The target is a bacterial DUF4160 domain-containing protein, or possibly one domain of it: MPTVLREGPYRFYWYSHEPGEPPHVHVDHGDHSAKFWLRPVALARNIGYSAQDLRRIRRIVEARQQDLLEAWHGYFGSERR

The starting binder was an antibody Fv: VH: QVQLVQSGAEVKKPGASVKVSCKGSGYELDITIRHWVRQAPGQRLEWIGEILFSDGSTKYNQKFKGRVTLTVDISASTAYMELSSLRSEDTAVYYCARGYWRTGFLAYIWGQGTLVTVSS VL: DVVMTQSPLSLPVTPGEPASISCRSSQSLVSSDGKTRFNWYLQKPGQSPQLLIYGISNRFSGVPDRFSGSGSGTDFTLKISRVEAEDVGVYYCMQGLYSPPTFGQGTKVEIK

Modelled complex:
Amino acid sequence: MPTVLREGPYRFYWYSHEPGEPPHVHVDHGDHSAKFWLRPVALARNIGYSAQDLRRIRRIVEARQQDLLEAWHGYFGSERR
Amino acid sequence: QVQLVQSGAEVKKPGASVKVSCKGSGYELDITIRHWVRQAPGQRLEWIGEILFSDGSTKYNQKFKGRVTLTVDISASTAYMELSSLRSEDTAVYYCARGYWRTGFLAYIWGQGTLVTVSS
Amino acid sequence: DVVMTQSPLSLPVTPGEPASISCRSSQSLVSSDGKTRFNWYLQKPGQSPQLLIYGISNRFSGVPDRFSGSGSGTDFTLKISRVEAEDVGVYYCMQGLYSPPTFGQGTKVEIK
């Protein structure tokens, strides 16, 4: 599960085995976990985060969206499909 | 389009050193790579090396063995390339470029270039 | 180092016509990990290089679909189905499988 970004208490990552899904990112902090789509930015799954945490995480993802998309395509686009 | 901003042109004498800066947008990911490439007049593009922003680890083209040092200032979103023991054949436009992952040279965004002229 | 050889080195074109650029590597670029590290870059007059095609055939974001890449092993091709005036510049192939990454000589595309 390669880490893409650490910002504040949050670890942003993706699974190396998720071919065929739209671009997304997982975000963990402690026992909390969420999944956000990247195109467009939207919450896909939430485990334990408060609404306030989700707003903070969303702002980070939106600020990094283009970089995350490029990193996603560089990771999965140049690997076996 | 986001662009990397490089320091200005330099004129140096043989034997001197040059340090070129490359400032990013502040949106660096932990897997952000800053590449350095040069283009001498009438010559091919030539890869110099790369640096991973998160830990400062580097890979260098052996051609520049012992003469190049790459560094980063993570908080300033800035990468630096220092080339020492300059020779006339080091006259070139030096580019920084941003990529992600150590996937060979795959550069998405390029700086504007920095002309380094080495003349006696 | 792996030598990348482009053909032609100069390519005058008429707008609206197709163009094709070949690149040959001195070593096979097939890797056991399935990663394809062959790319095309364009340097327009007075500009920095820009990524066009990565992984042989994947168009970078914002690159028009008139650009296509193909090839395998040692032989690679960039095609422009209908050249436009904005496509002028020098096109470079590049391999990133073997260290150091290396570029071709460039192909200068210009309007005749």

The site joined a target strand carrying Val4, Leu5 and Arg6 to a helical face bearing the acidic Asp67 and Glu70 and, farther along, Tyr75. Heavy-chain CDR-H1 lay against the strand and CDR-H3 against the helix, with the light chain at the periphery. Numbering is sequential along each chain, rather than by an antibody scheme. All structures and binding changes were computed, and none was checked by experiment.

## Trial 1: Heavy-chain Y108H

The predicted binding call for heavy-chain Y108H was essentially no change. Tyrosine had hydrogen-bonded to the backbone of target Glu70, and histidine still bonded to and rested against that residue, although the pose shifted. Another aromatic ring apparently sufficed, but the starting sequence remained the working design.

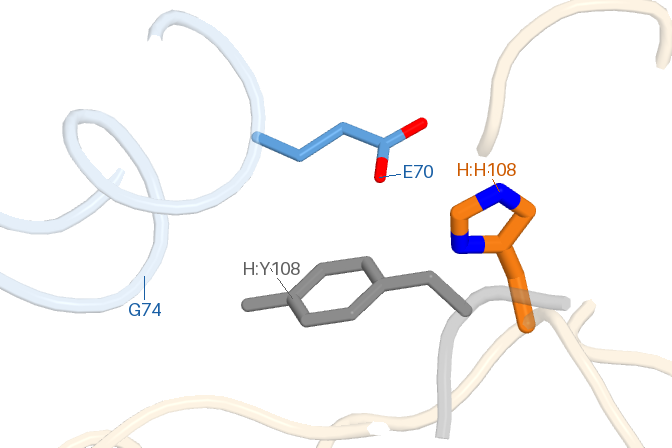
Heavy-chain Y108H, with the old side chain in gray, the new one in orange, and target Glu70 and Gly74 in blue. The close-ups each come from a single predicted structure, whose polar contacts are dashed; the discussion ignores those that don't recur across predictions.

## Trial 2: Heavy-chain R98N

With heavy-chain R98N, the prediction was that the binder might well bind less avidly. Arginine had formed salt bridges with target Asp67 and Glu70, and the variant could not be placed reliably. A short, neutral amide presumably could not replace that charge pairing.

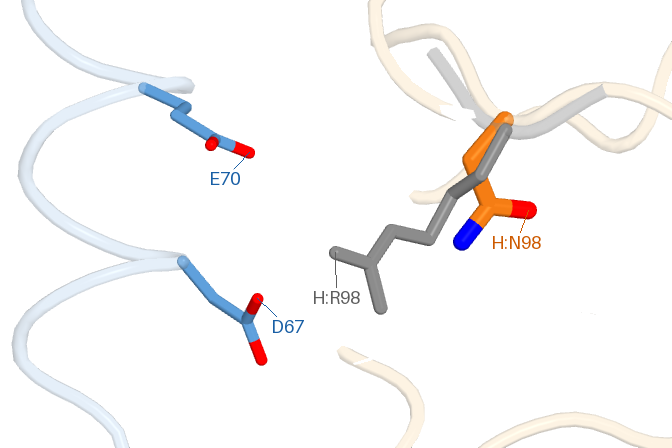
Heavy-chain R98N, overlaid on the earlier pose, with target Asp67 and Glu70.

## Trial 3: Heavy-chain R102G

Should heavy-chain R102G be adopted, the target was expected to be held more tightly. Arginine had lacked a steady partner, and glycine only grazed target Gly74 and Tyr75, but heavy-chain Thr103 now settled against both. Heavy-chain Tyr100 switched its hydrogen bond from target Asp67 to Glu70, while heavy-chain Trp101 left target Val4 and Trp14. Glycine probably gave the loop room or flexibility to reseat itself, and it was carried forward.

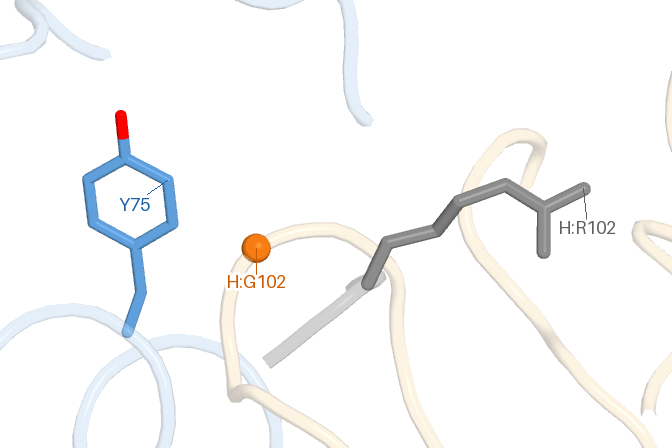
Heavy-chain R102G beside target Tyr75, with the old binder overlaid on the new pose.

## Trial 4: Heavy-chain L29T and D30E, light-chain S99Y

Placed in the working design, heavy-chain L29T and D30E with light-chain S99Y seemed strongly unfavorable to predicted binding. Heavy-chain Leu29 had nestled among target Leu5, Asp67 and Leu68, and heavy-chain Asp30 had bonded to the strand backbone, whereas the light-chain serine had no steady contact. No dependable pose emerged. Disruption of CDR-H1 was plausible, though no substitution could be singled out.

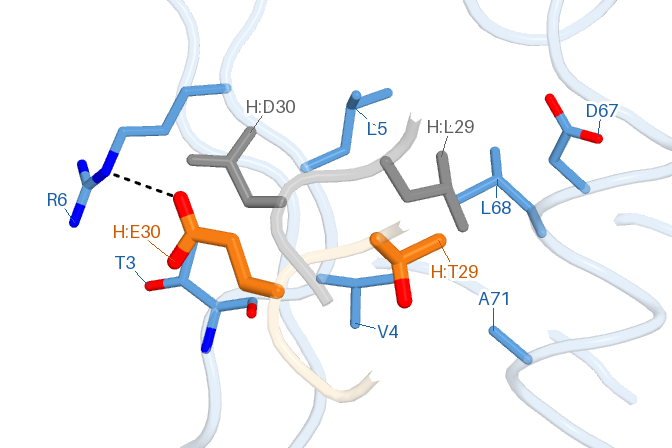
Heavy-chain L29T and D30E with target Thr3 to Arg6, Asp67, Leu68 and Ala71.

## Trial 5: Heavy-chain R98L

The computed binding call for heavy-chain R98L was a large loss. The salt bridge to target Glu70 was removed, and the complex could not be modelled with confidence. Since neither asparagine nor leucine had substituted for arginine, its charge and reach were the likely requirements.

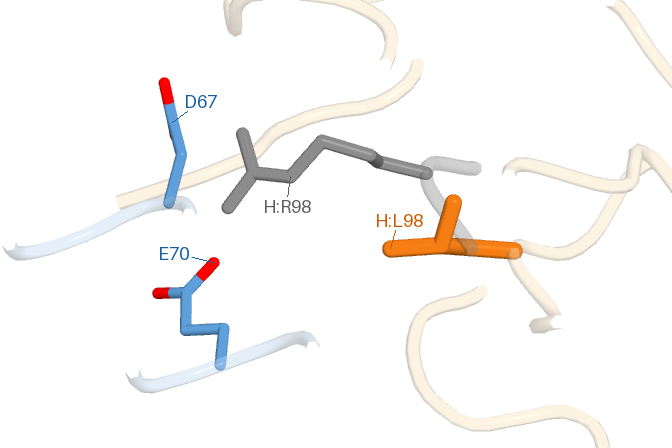
Heavy-chain R98L with target Asp67 and Glu70.

## Trial 6: Heavy-chain W101E, light-chain I56V and S57M

With heavy-chain W101E and light-chain I56V and S57M, the modelled binder might well bind far more avidly. Tryptophan had leaned on target Pro2 and Tyr75, whereas glutamate only brushed Tyr75. Neither light-chain position made steady contact before or after. Elsewhere, heavy-chain Tyr27, Leu29 and Tyr100 gained contact with target Ala63, Arg64 and Asp67, respectively. Shedding the bulky ring may have improved the fit along the helix, but credit belonged to the set, and all three entered the working design.

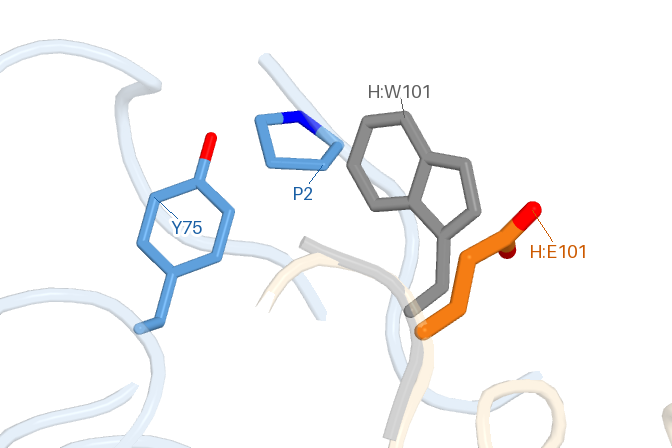
Heavy-chain W101E with target Pro2 and Tyr75.

## Trial 7: Heavy-chain L29F and I31V, light-chain F60I

Should heavy-chain L29F and I31V and light-chain F60I be adopted, the target was predicted to be held far more weakly. The leucine had fitted against target Arg64, Asp67 and Leu68, the isoleucine had covered target Val4, and the light-chain phenylalanine had skimmed target Glu70. With no trustworthy pose, crowding at heavy-chain position 29 or underfilling at 31 remained conjecture.

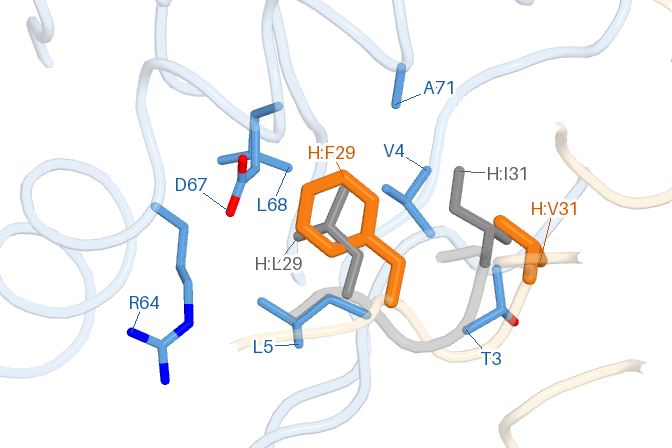
Heavy-chain L29F and I31V with target residues including Val4, Arg64, Asp67 and Leu68.

## Trial 8: Heavy-chain D30E

On its own in the working design, heavy-chain D30E appeared strongly unfavorable to computed binding. Glutamate kept the backbone pairing with target Val4 and touched more of the strand, but lost aspartate's hydrogen bond to the target Arg6 backbone. Heavy-chain Tyr27 and Tyr100 also lost some helix contact. As the charge was unchanged, the extra methylene probably spoiled the geometry.

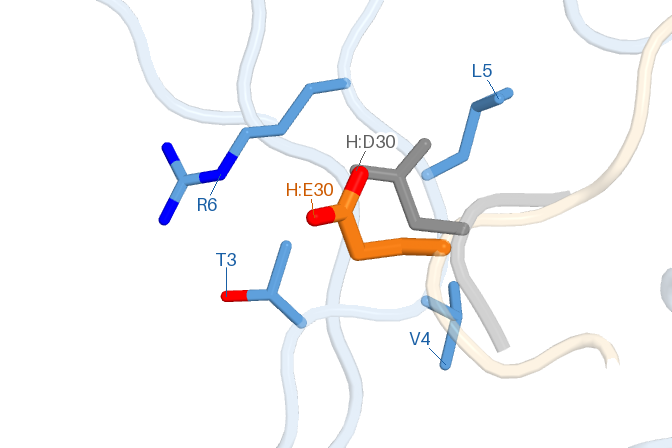
Heavy-chain D30E with target Thr3, Val4, Leu5 and Arg6.

## Trial 9: Heavy-chain T32N and Y100R, light-chain F60L

For heavy-chain T32N and Y100R with light-chain F60L, the predicted call was a large loss of binding. The tyrosine had lain across target Asp67, Glu70 and Ala71, hydrogen-bonding to Glu70, while the threonine and phenylalanine made only glancing contacts. The variant had no reliable placement. Losing the tyrosine ring was the natural suspect, although it was not isolated here.

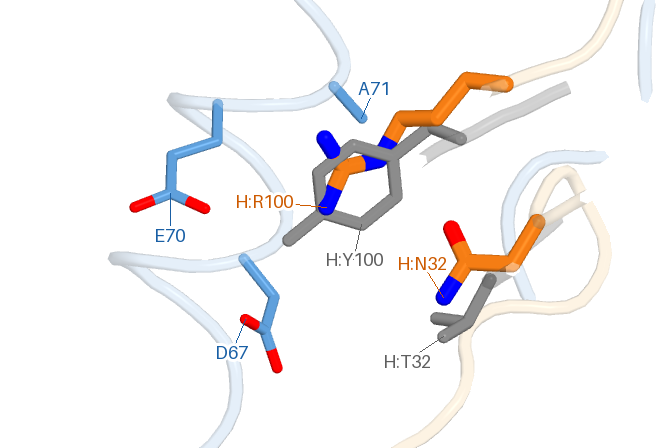
Heavy-chain T32N and Y100R with target Asp67, Glu70 and Ala71.

## Trial 10: Heavy-chain E101W and G102R, light-chain Y98Q

With heavy-chain E101W and G102R and light-chain Y98Q, the binder might well bind far less avidly, by prediction. The restored tryptophan met target Pro2 and Tyr75, and arginine also pressed on Tyr75, which glutamate and glycine had only brushed. Light-chain position 98 had no steady contact either way. The result fitted a cost for bulk at the loop tip, without excluding a light-chain effect.

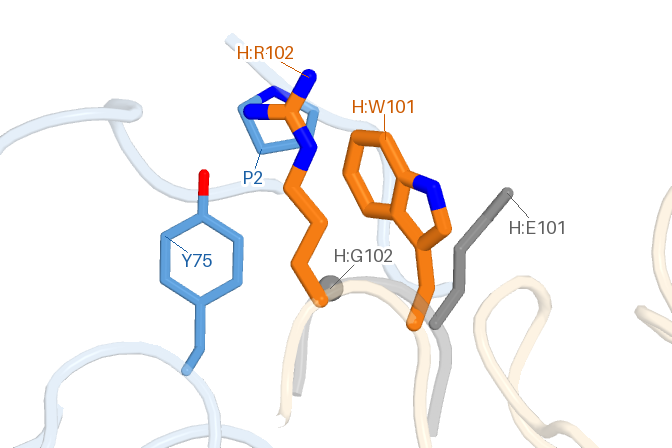
Heavy-chain E101W and G102R with target Pro2 and Tyr75.

## Trial 11: Light-chain F60Y

Should light-chain F60Y be adopted, the target was expected to be held about equally tightly. Phenylalanine had hardly reached target Glu70, whereas tyrosine lay against it and formed a hydrogen bond. Such a bond may merely repay the cost of displacing water. The substitution was not kept.

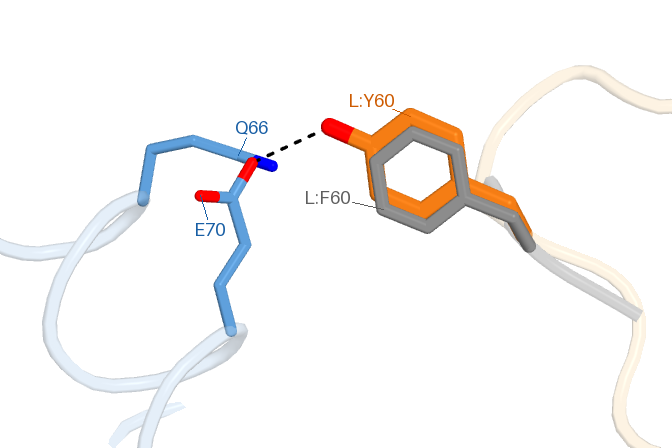
Light-chain F60Y with target Gln66 and Glu70.

## Trial 12: Heavy-chain Y108R

Heavy-chain Y108R, placed in the working design, seemed highly unfavorable to modelled binding. Tyrosine had bonded to the backbone of target Glu70 and Gly74. Arginine kept the Glu70 bond and added a salt bridge there, but the pose shifted and heavy-chain Arg98 lost its bridge to target Asp67. The new charge may have competed with an established one.

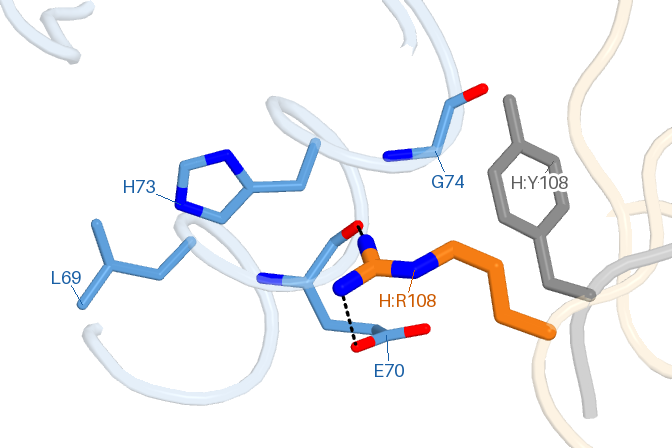
Heavy-chain Y108R with target Leu69, Glu70, His73 and Gly74, the old binder overlaid on the new pose.

## Trial 13: Heavy-chain Y27L, I31M and Y108H

The computed call for heavy-chain Y27L, I31M and Y108H was a loss of binding. Leucine retained target Arg64 but not Ala63. Methionine added a backbone bond to target Val4 and reached on to Trp14 and Tyr75. Histidine bonded to target Glu70 but gave up tyrosine's bonds to the helix backbone. The losses along the helix perhaps outweighed methionine's gains.

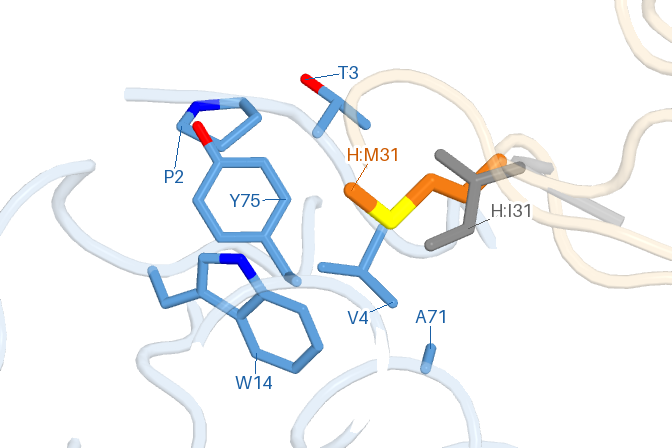
Heavy-chain I31M with target residues including Val4, Trp14 and Tyr75.

## Trial 14: Heavy-chain D30L and Y108R, light-chain R37Y

With heavy-chain D30L and Y108R and light-chain R37Y, the model suggested the binder might well bind far less avidly. Leucine preserved the pairing with target Val4 but not the bond to Arg6. The new arginine only skirted the helix where tyrosine had bonded, and light-chain position 37 lost its faint touch on target Gly74. Any of these could have contributed.

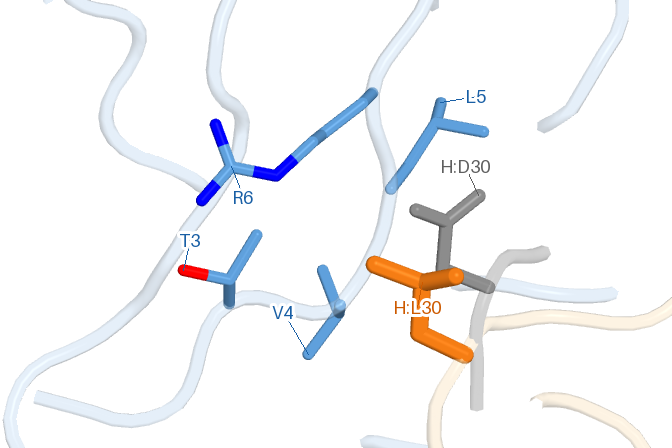
Heavy-chain D30L with target Thr3 to Arg6.

## Trial 15: Heavy-chain G102F

Should heavy-chain G102F be adopted, the target was predicted to be held more weakly. Phenylalanine lay against target Pro2 and Tyr75, where glycine had scarcely touched Tyr75, so contacts alone did not explain the loss. As with arginine here, a large side chain may have restricted the loop.

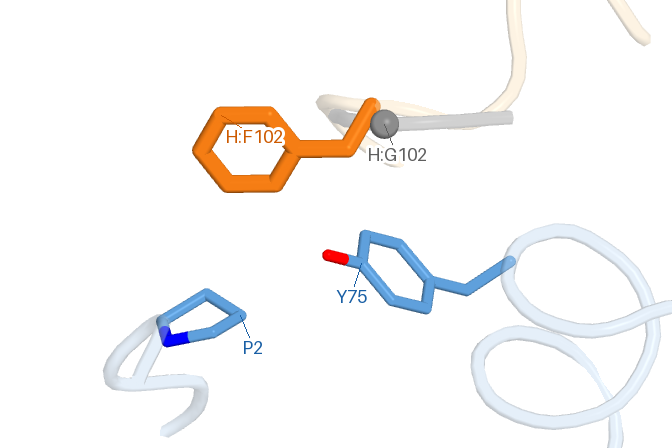
Heavy-chain G102F with target Pro2 and Tyr75.

## Trial 16: Light-chain R37L

In the working design, light-chain R37L appeared strongly unfavorable to predicted binding. Arginine had just grazed target Gly74, and leucine made no steady contact, a difference too small to explain the result. Heavy-chain Tyr27 and Tyr100 also parted from target Ala63 and Asp67, respectively, so the arginine might have supported the loops or complemented the acidic surface from a distance.

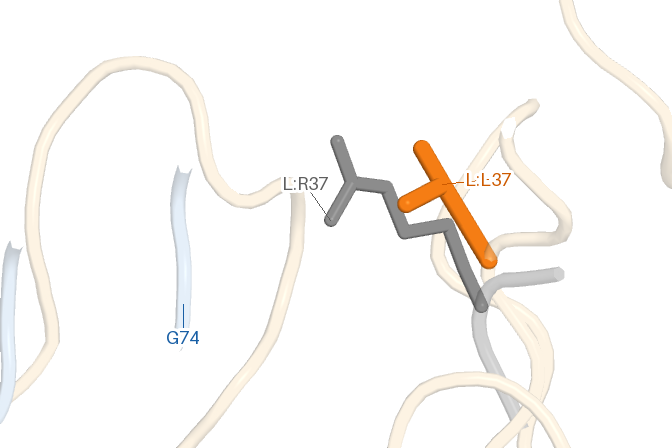
Light-chain R37L with target Gly74.

## Trial 17: Heavy-chain D30R

The modelled binding call for heavy-chain D30R was a large loss. Pairing with target Val4 survived, but the bond to the Arg6 backbone again disappeared. The new positive charge also sat close to target Arg6, probably adding repulsion.

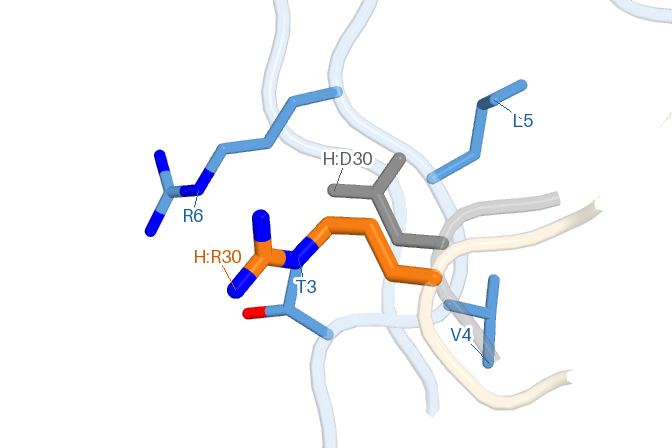
Heavy-chain D30R with target Thr3 to Arg6.

## Trial 18: Heavy-chain Y100H

With heavy-chain Y100H, the prediction was that the binder might well bind far less avidly. Histidine stayed against target Glu70 and Ala71 but lost tyrosine's contact with Asp67 and its hydrogen bond to Glu70. The smaller ring presumably lacked the necessary reach.

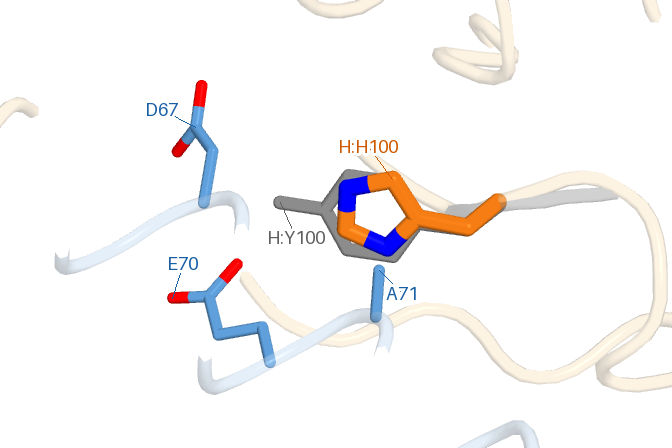
Heavy-chain Y100H with target Asp67, Glu70 and Ala71.

## What this target wants

The best design carried heavy-chain W101E and R102G with light-chain I56V and S57M. It was predicted to bind far better than the start, with moderate confidence in the modelled interface.

Its sequence was: VH: QVQLVQSGAEVKKPGASVKVSCKGSGYELDITIRHWVRQAPGQRLEWIGEILFSDGSTKYNQKFKGRVTLTVDISASTAYMELSSLRSEDTAVYYCARGYEGTGFLAYIWGQGTLVTVSS VL: DVVMTQSPLSLPVTPGEPASISCRSSQSLVSSDGKTRFNWYLQKPGQSPQLLIYGVMNRFSGVPDRFSGSGSGTDFTLKISRVEAEDVGVYYCMQGLYSPPTFGQGTKVEIK

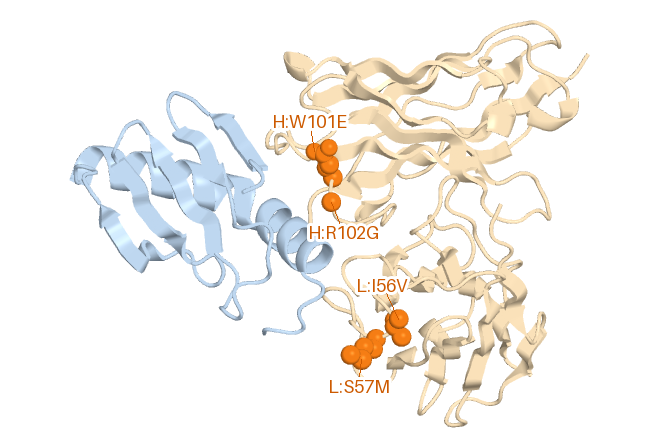
The final complex, with the target in pale blue, the binder in pale orange and side chains differing from the start as orange spheres.

The predictions favored a binder that engaged both strand and helix. At the strand they preferred the short carboxylate of heavy-chain Asp30, flanked by aliphatic Leu29 and Ile31, although those neighbors were changed only in combinations. At target Asp67 and Glu70 they favored the positive charge of heavy-chain Arg98 and the hydroxyl-bearing ring of heavy-chain Tyr100, with tyrosine or possibly histidine at heavy-chain position 108. Near target Tyr75 they favored heavy-chain Gly102 and, less certainly, glutamate over tryptophan beside it. Light-chain Arg37 was worth keeping despite its slight contact.

The predictions argued against lengthening heavy-chain Asp30 or reversing its charge, adding bulk at the CDR-H3 tip, and placing another arginine against the acidic helix. Extra contact was no reason to accept a substitution that displaced the established hydrogen bonds and salt bridges.